An aspartate sits on a helix of this target, with a glutamate one turn before it and another two turns after. This acidic stripe runs beside a strand rich in small residues. The target is a YbaB/EbfC family nucleoid-associated protein from Amycolatopsis, possibly a single domain of it, and the binder is a nanobody.

The target sequence: MTGYGERLAAIRASAADGGVTVVVDLHGALVDLRFERRALTRSPHELAELIRRLAAEAGTDALQQGQEVLGDLLPSGSAEQPEARSRHAEPDSLLPATWAT

The starting nanobody: QVQLVESGGGLVQPGRSLRLSCAASGYALNINRRAWYRQAPGKQRELVASISQFSSARYADSVKGRFTISRDNGKNTVYLQMNSLKPEDTAVYYCNVPYMRYWGQGTQVTVSS

Computed backbone of the complex, before any changes:
């Protein structure tokens, strides 16, 4: 059904903490930003820092999703593949599964 | 407010199968990666399996070939099919939404004679 280009364009990743939810696309562009009431008790500076951190977390996951989509195209064991290793990453560690081949 | 509820745990003999479910309510998690972790007594919690929004699955080496993660976005639910269970699989199993800090309460799986 869905081709790889469509899957890449459809990538969305989200992160949430403290009543703030951030959604980004594969490029890290902010697609959605949501607040619960509790988030709005923070100072503007604290809220800005929280949003930046969540965007970075979501961006990391979006990139890993992109790598997984591309991994479906590039069989393991080929010297032509990008030097990358993908691992089962625990989100709490935020291991950058930058590349695994 | 998101709630995750695990179910399907129990006591089984070695070699048998169990299927865990993780139903989410309060928020549609269709674009989110979903994961299962487990924690055995005296051990650190470990990742068992994760699945992307496109159903690309990854597994811990200790369960690869025996466990299968799947998702049904229409039901906002994730499953873990656990085949060929071993005593070493005994643990509390938790579902999780990585980066969103949503955790379920866990379901006990006990594999023993």
């Amino acid at each position: 059904m869905t081709g790889y280009g469509e899957r890449l364009a459809a990538i969305r990743a989200s992160a949430a903490d403290g009543g703030v939810t951030v959604v980004v696309d594969l490029h890290g562009a902010l697609v959605d930003l949501r607040f619960e009431r509790r988030a709005l008790t923070r100072s503007p500076h604290e809220l800005a820092e929280l949003i930046r951190r969540l965007a970075a977390e979501a961006g990391t996951d979006a990139l890993q999703q992109g790598q997984e989509v591309l991994g479906d195209l590039l069989p393991s064991g080929s010297a032509e593949q990008p030097e990358a290793r993908s691992r089962h990453a625990e989100p709490d560690s935020l291991l950058p599964a930058t590349w695994a081949t | 407010q998101v709630q995750l509820v695990e179910s399907g745990g129990g006591l089984v003999q070695p070699g048998r199968s169990l299927r865990l479910s993780c139903a989410a309510s309060g928020y549609a998690l269709n674009i989110n990666r979903r994961a299962w972790y487990r924690q055995a007594p005296g051990k650190q919690r470990e990742l068992v399996a994760s699945i992307s929004q496109f159903s690309s699955a990854r597994y811990a080496d200790s369960v690869k070939g025996r466990f299968t993660i799947s998702r049904d976005n229409g039901k906002n639910t994730v499953y873990l099919q656990m085949n060929s269970l071993k005593p070493e699989d005994t643990a509390v199993y938790y579902c999780n939404v990585p980066y969103m800090r949503y955790w379920g309460q866990g379901t006990q799986v006990t594999v023993s004679s």

Residues are numbered sequentially along each chain, without an antibody numbering scheme. Every structure and outcome here comes from a prediction model, and nothing is measured in the lab.

At the start, the binder's CDR1 touches the target strand at Arg12 and Ser14, and its Arg33 pairs with target Asp61 and Glu68. CDR2 sets Phe54 against target Arg7, Ala10, Ile11 and Val69, while CDR3 follows the strand from Ser14 to Asp17. This nanobody is the current lead until a design outperforms it.

What does I31L/Y59F do? It is predicted to impair binding. Binder Ile31 in CDR1 rests against target Arg12, while Tyr59 in CDR2 has no lasting contact. Both changes are chemically mild, yet the model cannot place the new binder reliably, so the contacts offer no explanation.

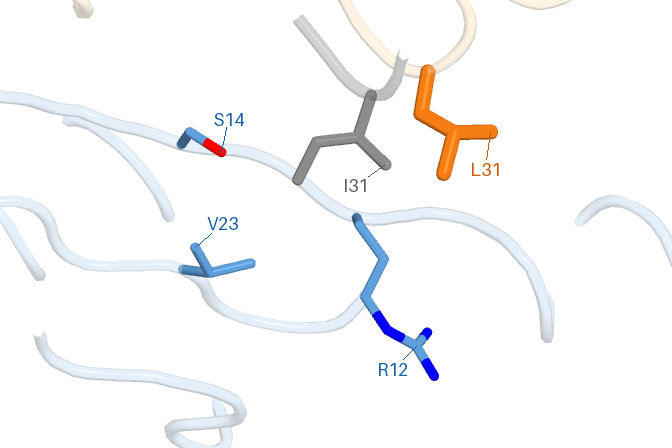
I31L near target Arg12, Ser14 and Val23, with the old side chain in gray, the new one in orange and target residues in blue. These views use one predicted model apiece and draw its polar contacts as dashes; some don't hold up in repeat predictions, and the text doesn't count them.

How about F54W/P98L? Predicted affinity decreases sharply. The changes enlarge the binder's ring beside target Ile11 and Val69 and replace a CDR3 proline that only grazes target Ser14. Proline restricts the backbone, so losing it may loosen the loop, but with no dependable pose neither change can be singled out.

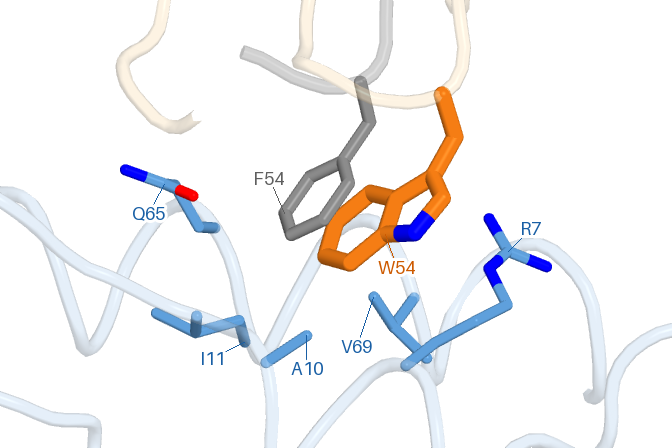
F54W beside target Arg7, Ala10, Ile11, Gln65 and Val69.

And if the pair is I31L/P98R? This design is much less likely to bind, by the model, and has no clear docking position. It alters the binder's contact with target Arg12 and again removes Pro98. Two very different replacements now accompany large losses, which may mean the proline shapes CDR3.

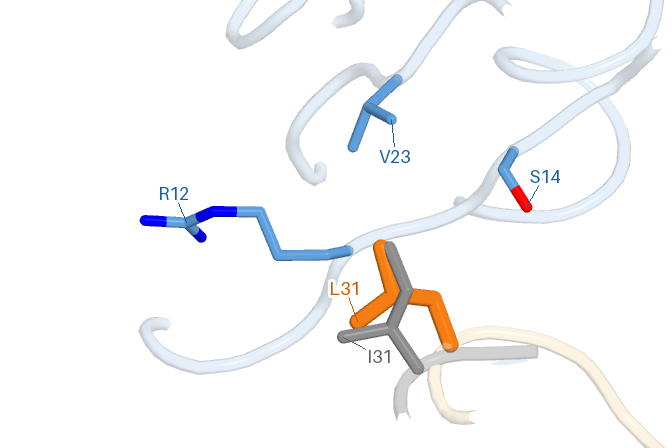
I31L with target Arg12, Ser14 and Val23.

What comes of R58I/Y99D? The pair is predicted to impair binding severely, and no trustworthy pose emerges. Binder Arg58 in CDR2 forms a salt bridge with target Glu68, which isoleucine cannot do. Tyr99 in CDR3 lies against target Ala15, Glu57 and Asp61, where an aspartate would plausibly be repelled by the acids.

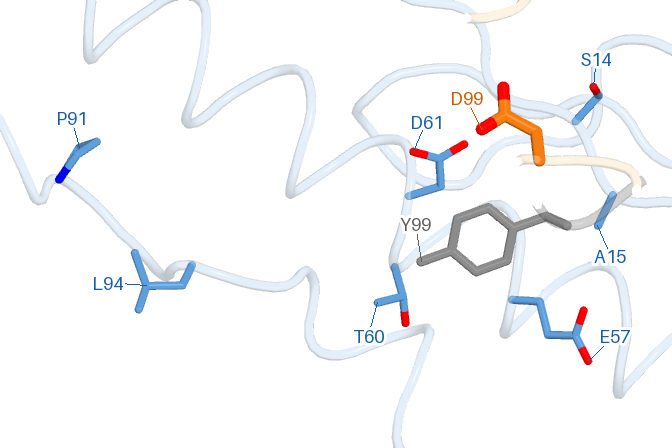
Y99D among target Ser14, Ala15, Glu57 and Asp61.

Where does F54W/Y99N land? Predicted affinity increases, and this design becomes the current lead. Binder Trp54 keeps target Arg7 and Val69, trades Ala10 and Ile11 for Gln65 and Glu68, and hydrogen bonds to Gln65. Binder Asn99 retains the Ala15 contact and the backbone bond with target Ala16, and adds a hydrogen bond to the backbone of Ser14. Asparagine offers polar bonding without aspartate's charge, which may suit this acidic neighborhood.

The binder also shifts. Its Tyr27 gains target Thr21 and Asp32, and its Arg33 gains Gln64 but loses Glu68, while its Gln53 gives up hydrogen bonds to target Arg12 and Gln65. Neither change can claim the gain alone, though tryptophan at 54 is evidently tolerated in this company.

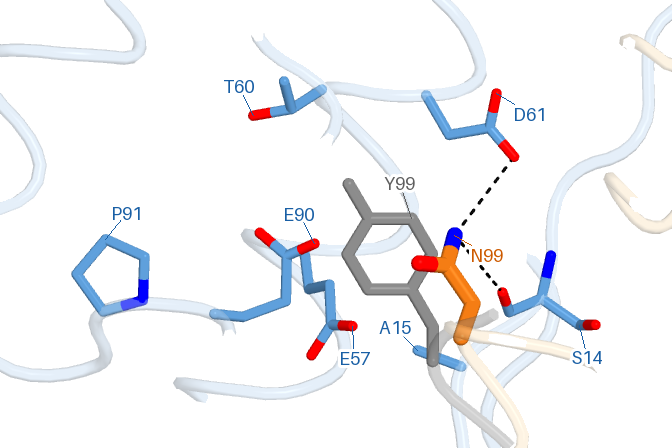
Y99N with target Ser14, Ala15, Glu57 and Asp61.

What happens with R58N/R101G? Predicted affinity decreases steeply, and the model finds no convincing arrangement. Binder Arg58 has no persistent contact in the current lead. Arg101 in CDR3, however, bridges target Asp17 and Glu57 and bonds to the Ala16 backbone, despite the like charge of target Arg53 nearby. Glycine has no side chain to offer those acids, making it the likelier cause.

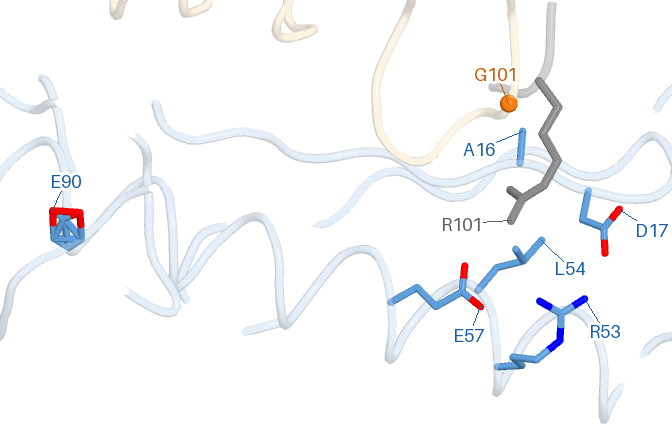
R101G near target Ala16, Asp17, Arg53 and Glu57.

How does Y27N/N32Y fare in CDR1? It is far less likely to bind, by the model, and docks differently. Binder Tyr27 lies against target Thr21, Val23 and Arg34 and hydrogen bonds to Asp32 and Arg34, whereas Asn27 holds nothing steadily. At binder position 32, a hydrogen bond to target Ser14 gives way to a ring against Arg12, Ser14 and Val23. That new packing apparently fails to make up for the losses.

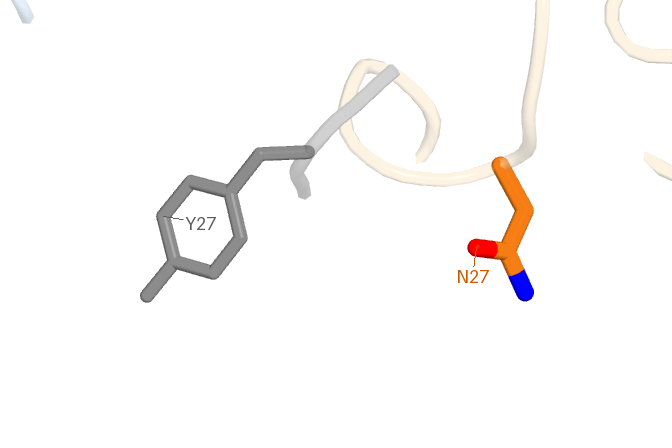
Y27N, with the old binder laid onto the new pose and no target residue close enough to draw.

What about Q53L/W54F in CDR2? It is predicted to impair binding greatly. Binder Gln53 hydrogen bonds to target Asp61 and leans on Gln65, but leucine only brushes Gln65. Phe54 touches target Ile11 and Val69, without tryptophan's hold on Arg7, Gln65 and Glu68. As the pose moves, binder Arg33 regains target Glu68 and binder Asn99 loses its Ser14 bond. Both changes remove hydrogen bond donors facing a polar helix, which may explain the drop.

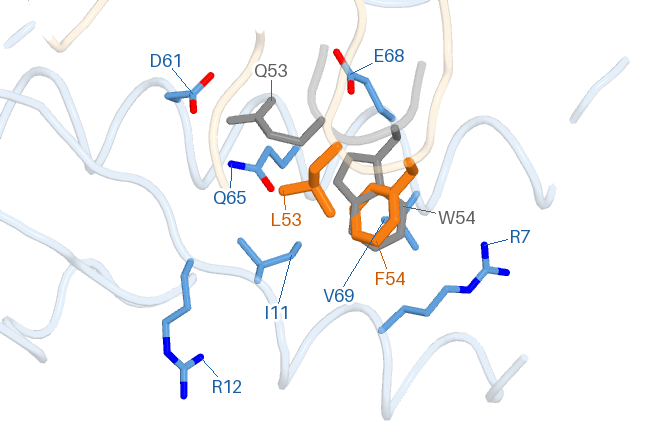
W54F and Q53L with target Arg7, Ile11, Asp61, Gln65, Glu68 and Val69.

What is the effect of Q53R/R58K? Predicted affinity decreases by a wide margin. The binder's new arginine bonds to the backbone of target Ala10, abandoning Asp61 and Gln65, while its Lys58 merely skims target Leu94 and Leu95. The pose slides, and binder Trp54 loses Gln65 and Glu68. Extra positive charge thus seems no guarantee of a fit against this acidic helix.

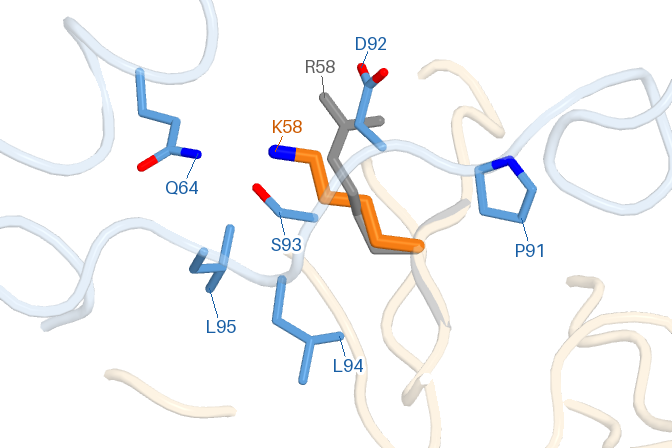
R58K near target Gln64, Leu94 and Leu95, with the old binder laid onto the new pose.

What does the model make of R33L/S56Y? It rates the design much less likely to bind and gives it no reliable placement. Leucine cannot reproduce binder Arg33's salt bridge to target Asp61 or its hydrogen bond to Gln64. In CDR2, tyrosine adds bulk where Ser56 lightly meets target Glu68, Gln81 and Glu83. Lost polarity or crowding could be responsible.

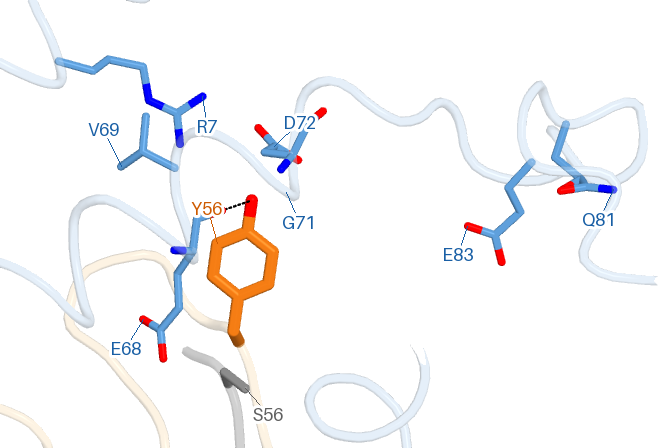
S56Y near target Glu68, Gln81 and Glu83.

How does R33K/Y102F turn out? It is predicted to improve binding and takes over as the current lead. Binder Lys33 stays positive but loses the salt bridge to target Asp61 and only grazes Gln64. In CDR3, Phe102 drops tyrosine's faint contact with target Glu36. The pose shifts, and binder Tyr27 loses much of its grip on the target. These losses do not explain the gain, though they show that the salt bridge from position 33 is dispensable here.

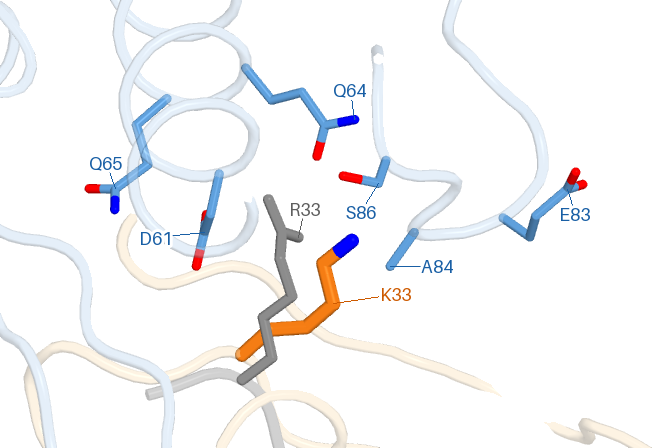
R33K beside target Asp61, Gln64 and Gln65.

What follows from Y27G/S55A? Predicted affinity decreases markedly, with no settled pose. Binder Tyr27 now only brushes target Thr21, and Ser55 in CDR2 is just as lightly engaged with target Glu68. Such faint contacts hardly account for the result, although glycine could make CDR1 too flexible.

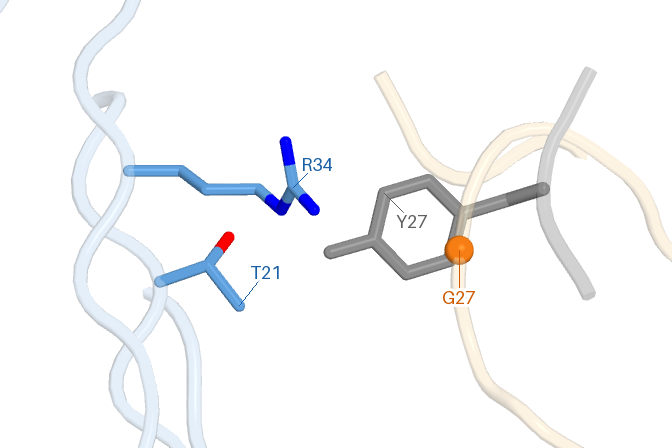
Y27G near target Thr21 and Arg34.

And I31F/W54F? The model finds it far less likely to bind and cannot dock it with confidence. One change puts a ring where binder Ile31 meets target Arg12. The other removes the indole of binder Trp54, which donates a hydrogen bond to target Gln65. Both returns to phenylalanine accompany large losses, consistent with a preference for tryptophan, though each has a partner change.

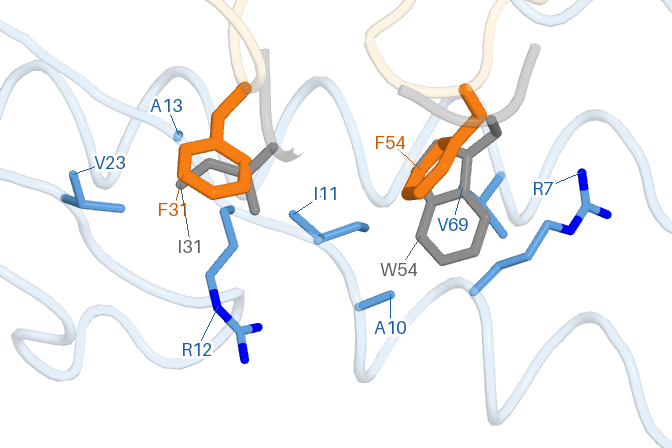
W54F and I31F with target Arg7, Ile11, Arg12, Val23 and Val69.

How does S55G/N99F compare? It is predicted to impair binding heavily, leaving the pose uncertain. Binder Ser55 has little contact, but Asn99 now hydrogen bonds to target Asp61 as well as the Ser14 backbone, and nestles against Ala15 and Glu57. A phenylalanine side chain can make neither bond. The starting tyrosine shows that a ring can fit here, so missing polarity may matter more than size.

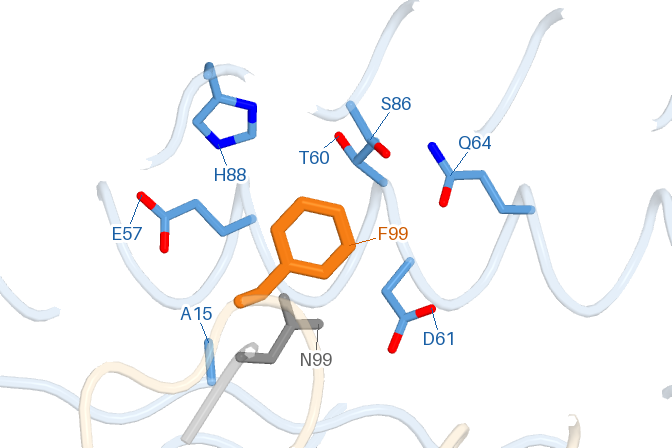
N99F among target Ala15, Glu57, Asp61 and Gln64.

What does Q53L/R58K bring? Predicted affinity decreases substantially, and no credible pose appears. Leucine again removes the amide that binder Gln53 offers target Asp61. In the current lead, binder Arg58 bonds to the backbone of target Glu80 and rests on Gln81. Lysine keeps the charge, but its smaller tip may not reproduce those contacts.

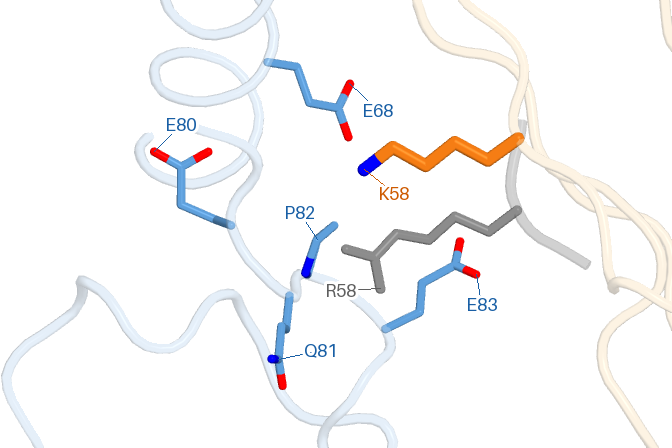
R58K near target Glu68, Glu80, Gln81 and Glu83.

What about S52G/R101I? This design is much less likely to bind, by the model, which cannot settle on a placement. Glycine removes the hydroxyl through which binder Ser52 in CDR2 bonds to target Glu68. Isoleucine removes the charge that binder Arg101 presents to target Asp17 and Glu57. Both changes plausibly leave acids without partners.

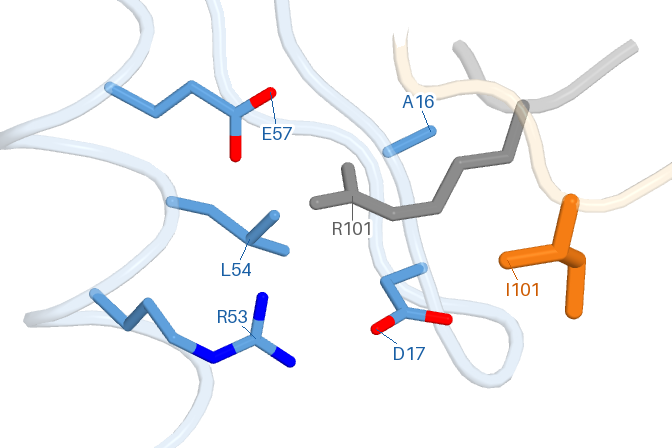
R101I near target Ala16, Asp17, Arg53 and Glu57, with the variant laid onto the earlier design's pose.

Where does W54Y/S55R come out? It is predicted to impair binding considerably. Binder Tyr54 keeps the hydrogen bond to target Gln65 and the contacts with Glu68 and Val69, but loses Arg7. Binder Arg55 finds no steady partner despite the nearby target Glu68. In the shifted pose, binder Tyr27 regains target Thr21, Val23 and Asp32, while binder Met100 loses Ser14. Tryptophan's broader ring may matter beyond its hydrogen bond, though Arg55 could also be the cause.

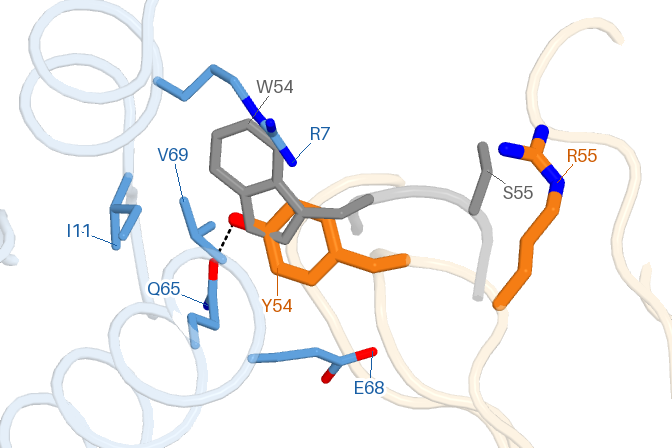
W54Y and S55R with target Arg7, Ile11, Gln65, Glu68 and Val69.

The best design overall carries R33K/F54W/Y99N/Y102F. Its predicted affinity is far higher than the starting nanobody's, and its modelled interface is moderately confident.

The final sequence: QVQLVESGGGLVQPGRSLRLSCAASGYALNINKRAWYRQAPGKQRELVASISQWSSARYADSVKGRFTISRDNGKNTVYLQMNSLKPEDTAVYYCNVPNMRFWGQGTQVTVSS

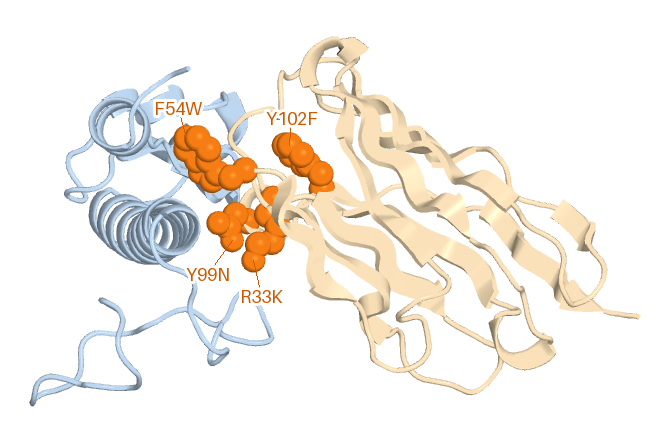
The whole final complex, with the target in pale blue, the binder in pale orange and side chains that differ from the start as orange spheres.

The predictions favor a binder that grips the target's strand and acidic helix together, though paired changes make each preference an inference. In CDR3, they favor a neutral amide at 99 for target Ser14 and Asp61, methionine at 100 along Ser14 to Ala16, and arginine at 101 for Asp17 and Glu57. In CDR2, they favor tryptophan at 54, spanning target Arg7, Gln65, Glu68 and Val69. Around it, serine at 52 bonds to Glu68, glutamine at 53 to Asp61, and arginine at 58 to the Glu80 backbone. In CDR1, Ile31 and Asn32 hold target Arg12 and Ser14, and lysine serves at 33.

The predictions discourage an acid or phenylalanine at binder position 99, a smaller ring at 54, and nonpolar replacements at 33, 53 or 101. They also favor leaving binder Tyr27, Ser55 and Pro98 in place, even though these make little direct contact.